# Minibinder mutations at the interface with a CdiI immunity protein

The target is a CdiI immunity protein domain-containing protein from the Vibrio harveyi group.

Target sequence: MTLKHPYSEVDFNVTAAFCLGGFNIYDREESLGEYLDQFDPNDYEQLSILLDERLFESRMKNGYLPEHKKVIMNVLKEALIDEDYDFEAILQDDDDHYFCLPWDWIIENPRGFFEFVYLKMYEKWAELIVADGLTVTKPEEISSIANN

Starting binder sequence: GKKPSKFVEAFLSLLKEVLKIGDEPSEDDPDDVLIIKASELKTEDVDPDELDLVADDLAQLIFDSLISKFKDDPEKLEKVRRLFEELRRARRR

Every structure and binding outcome described here is a computational prediction, not a measurement.

## Contacts of binder helices 3 and 4

The first candidate carries D56E in helix 3, where the aspartate hydrogen-bonds to and packs against target Y98. Predicted binding is essentially unchanged, so the starting design remains the parent sequence. Glutamate keeps both contacts, suggesting room for the longer acid.

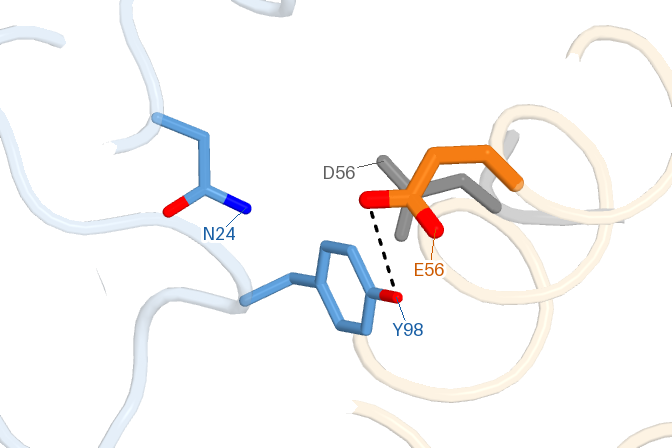
D56E near target N24 and Y98, with the old side chain gray, the new one orange and target residues blue. Only one of the repeated predictions is pictured each time, with dashes for its possible hydrogen bonds; the text follows the consensus of the predictions, so the two can differ.

E50Y replaces a helix 3 glutamate that lies against target Y7 and K61 and hydrogen-bonds to Y7 and the G63 backbone. The calculation strongly disfavors it. No reliable binding arrangement emerges, probably because a bulky ring cannot reproduce the carboxylate's hydrogen bonds.

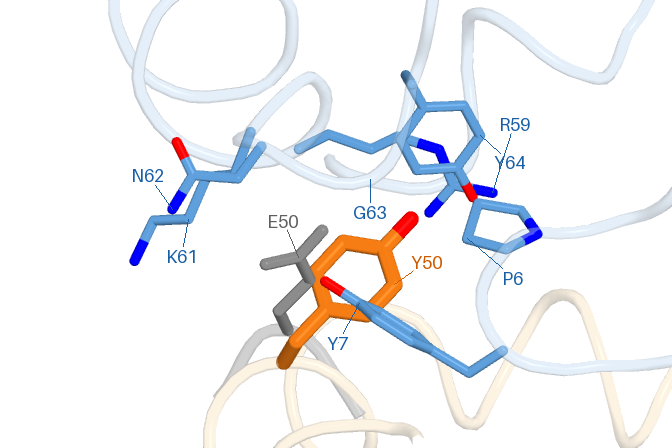
E50Y overlaid on the parent pose, near target Y7, K61 and G63.

In helix 4, R81K alters a residue that forms a salt bridge with target D96. The calculation has no preference, and the mutation is not kept. Lysine retains the bridge, so either positive side chain appears to serve.

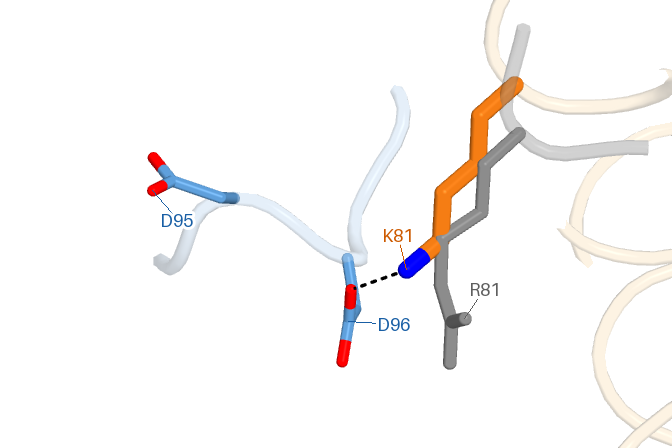
R81K beside target D95 and D96.

L53I swaps a helix 3 leucine resting on target R59 for its isomer. This candidate is predicted to bind about as well as the parent sequence, which stays in place. Isoleucine also rests on R59, presumably offering similar nonpolar surface, although the bridge from binder D47 to target K61 disappears.

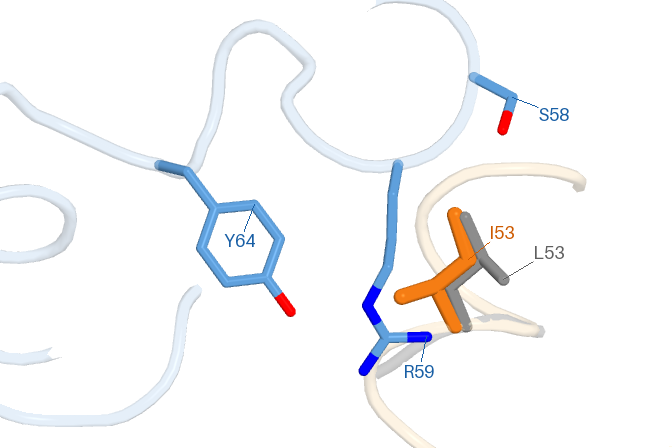
L53I with target S58, R59 and Y64.

## Helix 2, the following loop and other interface positions

K37N removes a helix 2 lysine that packs against target E9 and sits near the like-charged target K4. Predicted binding is much worse. Asparagine only grazes target S8 and E9, and binder E50 loses its hold on target Y7. The lysine's reach and charge beside E9 may outweigh any repulsion from K4.

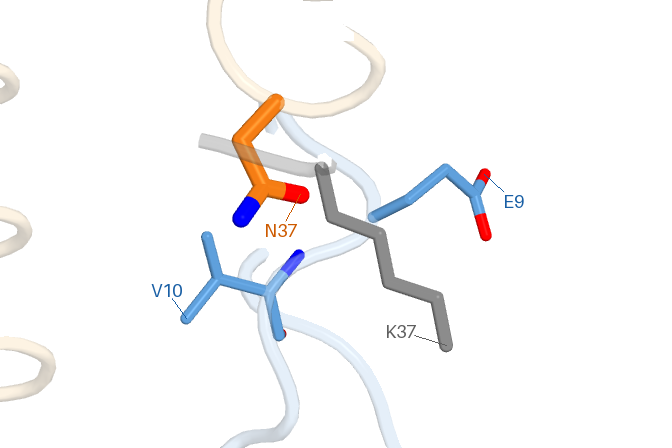
K37N next to target E9 and V10.

L58K/R91Y changes a helix 3 leucine lying on target H5 and V10, along with a helix 4 arginine near target R28. The pair is heavily disfavored by the calculation, which finds no dependable pose. Placing a charge against V10 is a plausible cost, but the two mutations cannot be separated.

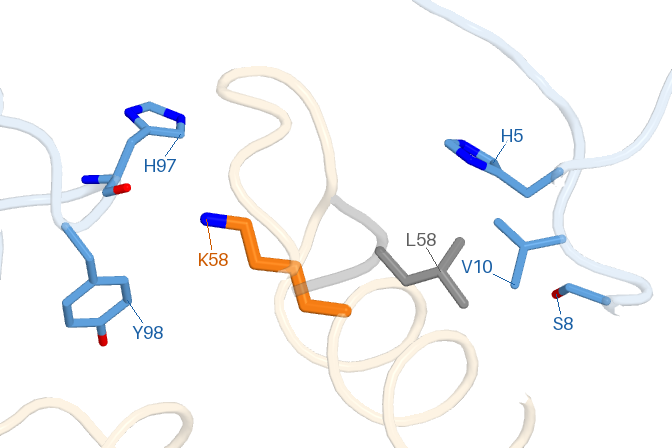
L58K with target H5, S8, V10, H97 and Y98.

The next candidate is D47T/R93Q. The binder's loop residue D47 forms a salt bridge with target K61, while its terminal R93 just brushes target R28. The candidate is predicted to bind far worse. Neither new residue holds a stable contact, and binder E50 slips off K61. Loss of the charge pair may matter most, though neither mutation is tested alone.

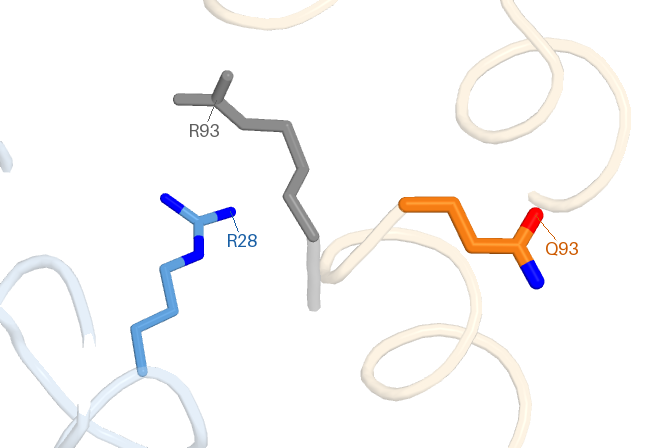
R93Q near target R28.

L34Y/L41V replaces two leucines, one in helix 2 against target V10 and one in the following loop against target Y7. The calculation disfavors the combination by a wide margin. Both new side chains make only glancing contacts, and binder E50 loses Y7. Tyrosine may be too large, valine too short, or both.

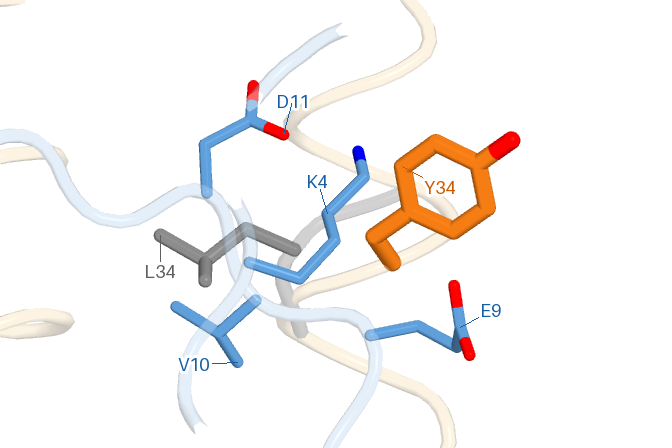
L34Y near target K4, E9, V10 and D11, with the parent binder overlaid on the new pose.

In V46F/L53S, the original loop valine touches target Y7 and the leucine touches target R59. Much weaker binding is predicted. F46 still meets Y7, and S53 hydrogen-bonds to the backbone of target S58 and N62, but the binder shifts and helix 2 loses its contacts with target E9 and V10. The new hydrogen bonds apparently do not compensate, and either mutation could drive the shift.

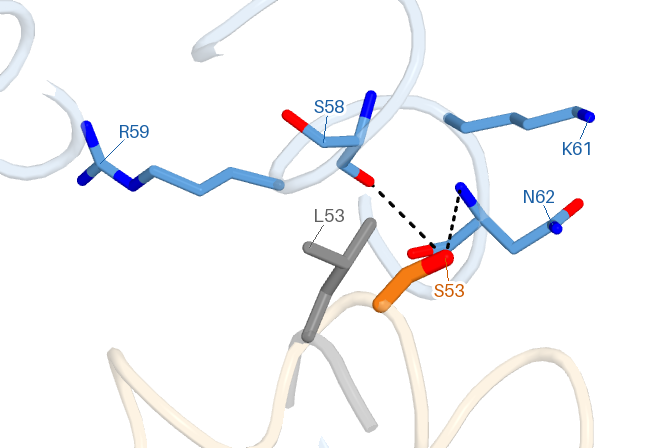
L53S near target S58, R59, K61 and N62, with the parent binder overlaid on the new pose.

## Along helix 3

D57I replaces an aspartate that forms a salt bridge with target R59, hydrogen-bonds to target Y64 and packs on target F18. It is strongly disfavored by the calculation, and no convincing complex forms. Isoleucine could suit F18, but it likely leaves the two polar groups without a partner.

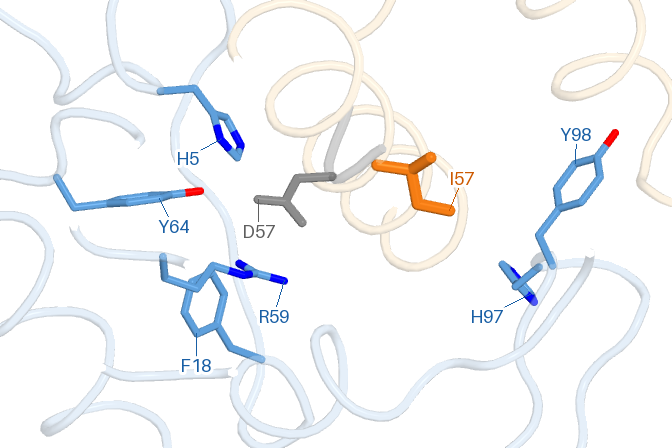
D57I among target H5, F18, R59 and Y64.

L61E puts an acid in place of a binder leucine that leans on target H5. This candidate is predicted to bind better and becomes the parent sequence. Glutamate hydrogen-bonds to H5, which likely suits the polar imidazole better than packing alone. Elsewhere, binder E50 and Q60 gain hydrogen bonds to the backbone of target Y64 and H97, respectively, while binder D56 and A59 release target Y98.

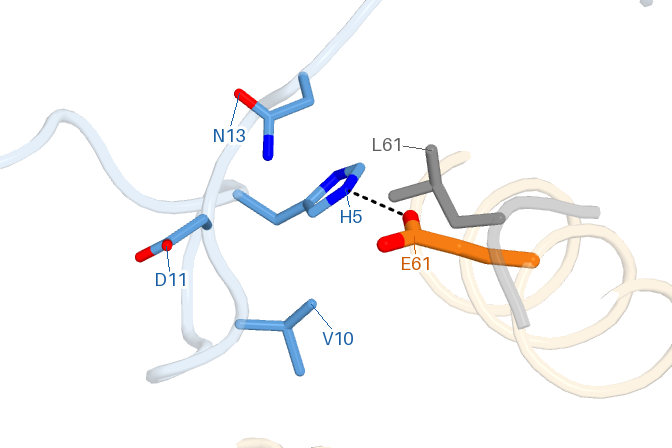
L61E with target H5, V10, D11 and N13.

D49L removes an aspartate that, in this parent sequence, forms a salt bridge with target K61. Predicted binding falls sharply. The binder moves, leucine settles against target S31, and binder E50 and V54 lose contacts with target K61 and P6, respectively. The bridge may help hold helix 3 in position.

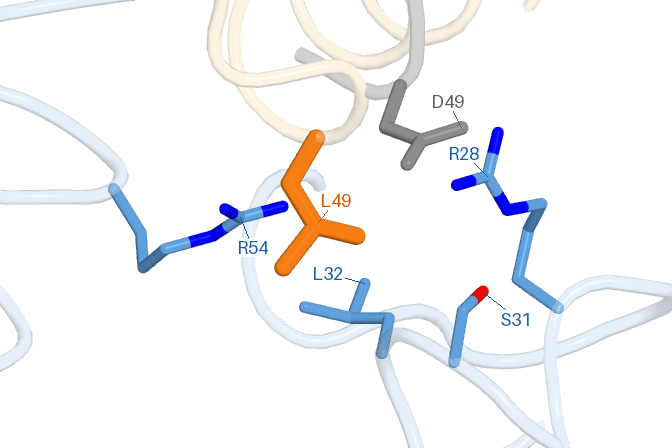
D49L near target R28, S31, L32 and R54, with the parent binder overlaid on the new pose.

E50R reverses the charge of the glutamate, which now hydrogen-bonds to target Y7 and the backbone of G63 and Y64, beside K61. The candidate is predicted to bind much worse and has no trustworthy pose. Like tyrosine, arginine is probably too large and poorly matched to these hydrogen bonds, and it adds positive charge near K61.

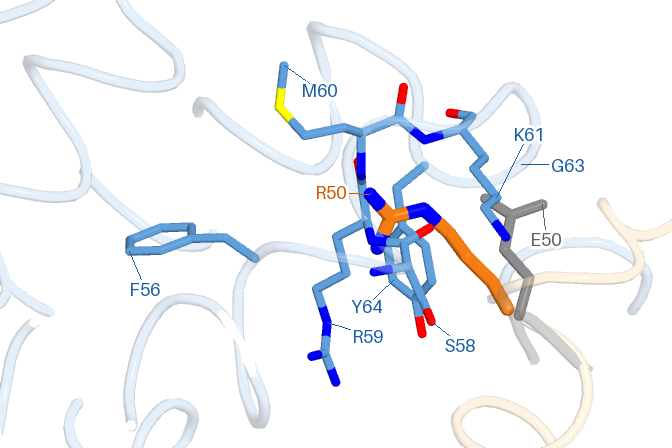
E50R overlaid on the parent pose, near target K61, G63 and Y64.

L53F/A90V changes the leucine on target R59 and a helix 4 alanine with no persistent target contact. The calculation favors the pair, and both mutations pass into the parent sequence. F53 spans target G22, S58 and R59, whereas V90 still makes no lasting contact. The ring's broader coverage, helped by glycine's lack of a side chain, is the likelier explanation, although no candidate isolates it.

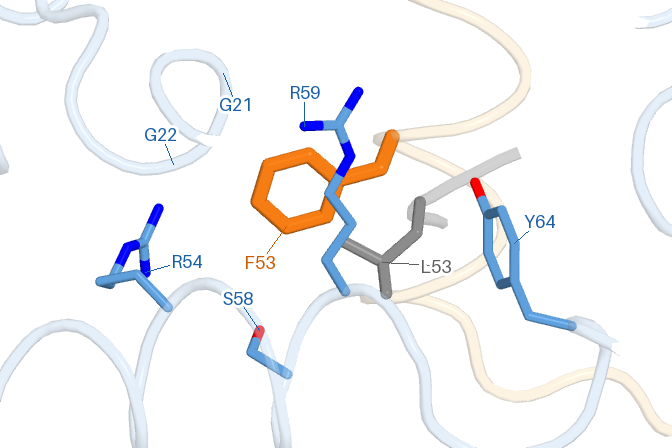
L53F with target G21, G22, S58 and R59.

E61L restores the original leucine in place of the glutamate bonded to target H5. The reversion is predicted to bind far worse. Leucine merely packs on H5, and binder F53 loses target G22, despite renewed contacts with target Y98. This supports the inference that the hydrogen bond to H5 matters.

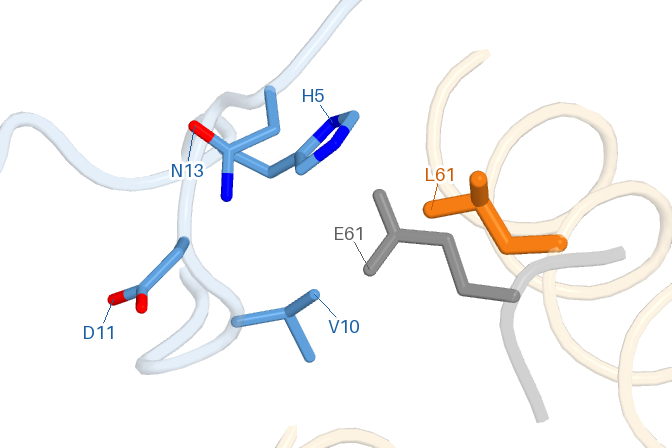
E61L with target H5, V10, D11 and N13.

K42P/Q60F alters a loop lysine that packs on target Y7 and shares a backbone hydrogen bond with it, plus a helix 3 glutamine against target H97. The calculation clearly rejects this candidate, predicting much worse binding. Both new residues still pack on those partners, but the backbone bond is gone. Proline lacks an amide hydrogen and restricts the loop, a plausible cause, though F60 may contribute.

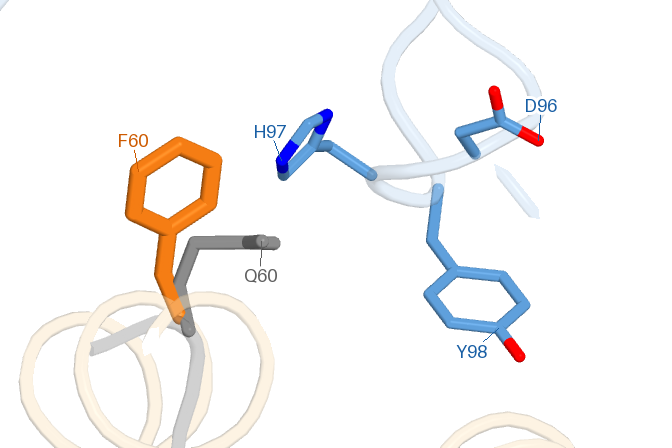
Q60F beside target D96, H97 and Y98.

E61D shortens the acid that hydrogen-bonds to target H5. It is neither favored nor disfavored, and the parent sequence keeps glutamate. Aspartate makes the same bond, suggesting that the carboxylate matters more than chain length.

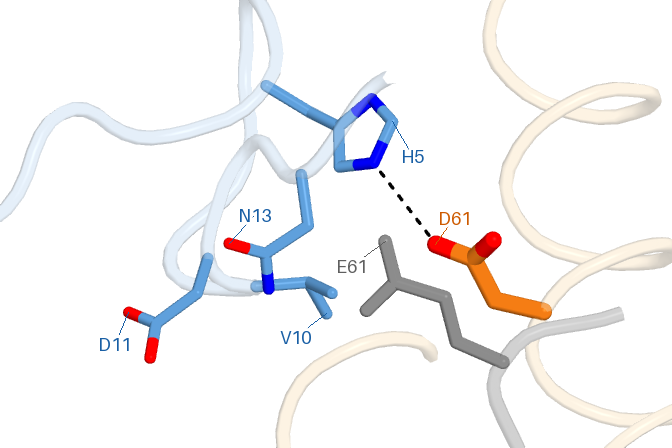
E61D with target H5, V10, D11 and N13.

## The end of helix 4

R91M replaces an arginine that packs against target R28 despite their like charges. Predicted binding is far worse, with no well-defined pose. The contacts do not explain this, since methionine should relieve the repulsion.

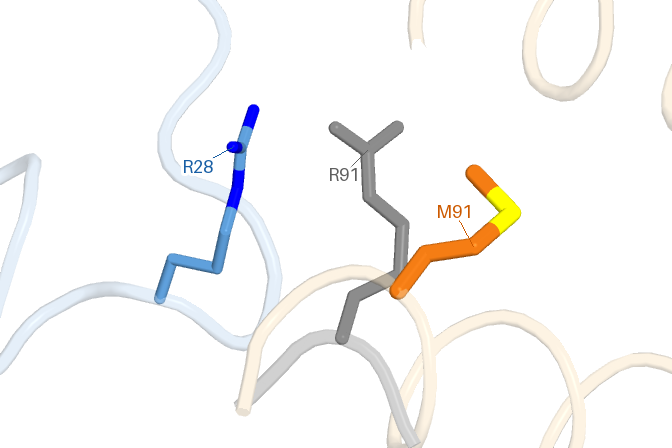
R91M overlaid on the parent pose, near target R28.

## What the predictions favor at this target

The best design carries L53F/L61E/A90V. It has a confidently modelled interface and is predicted to bind far better than the starting design.

Final binder sequence: GKKPSKFVEAFLSLLKEVLKIGDEPSEDDPDDVLIIKASELKTEDVDPDELDFVADDLAQEIFDSLISKFKDDPEKLEKVRRLFEELRRVRRR

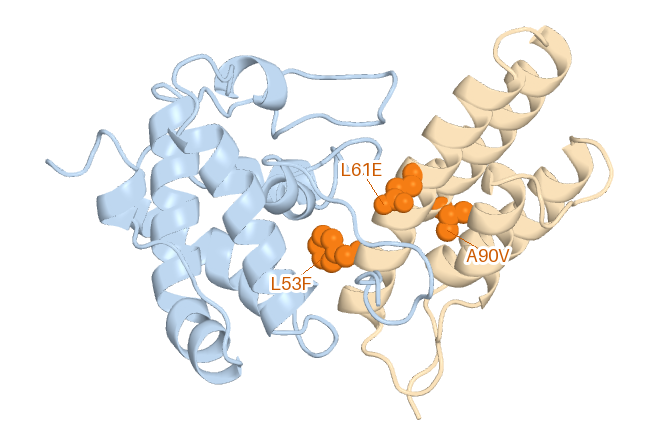
The final complex, with the target pale blue, the binder pale orange and side chains that differ from the start as orange spheres.

The predictions favor an acidic helix 3 with well-placed nonpolar residues. Binder E50 hydrogen-bonds to target Y7 and the K61–G63 backbone, D57 pairs with target R59, and D47 and D49 pair with target K61. Binder position 61 prefers an acid of either length facing target H5. Position 53 appears to suit a sizable hydrophobic residue, with phenylalanine covering target G22, S58 and R59.

Binder L34 and L58 pack on target V10, while L41, V46 and the K42 backbone hold target Y7. The evidence for keeping these comes only from paired mutations. Conservative changes at binder positions 56 and 81 are tolerated.

The calculations argue against bulky or positive residues at binder position 50 and hydrophobic replacements for the acids at 49, 57 and 61. They also caution against removing binder K37 or R91 simply because a like charge lies nearby.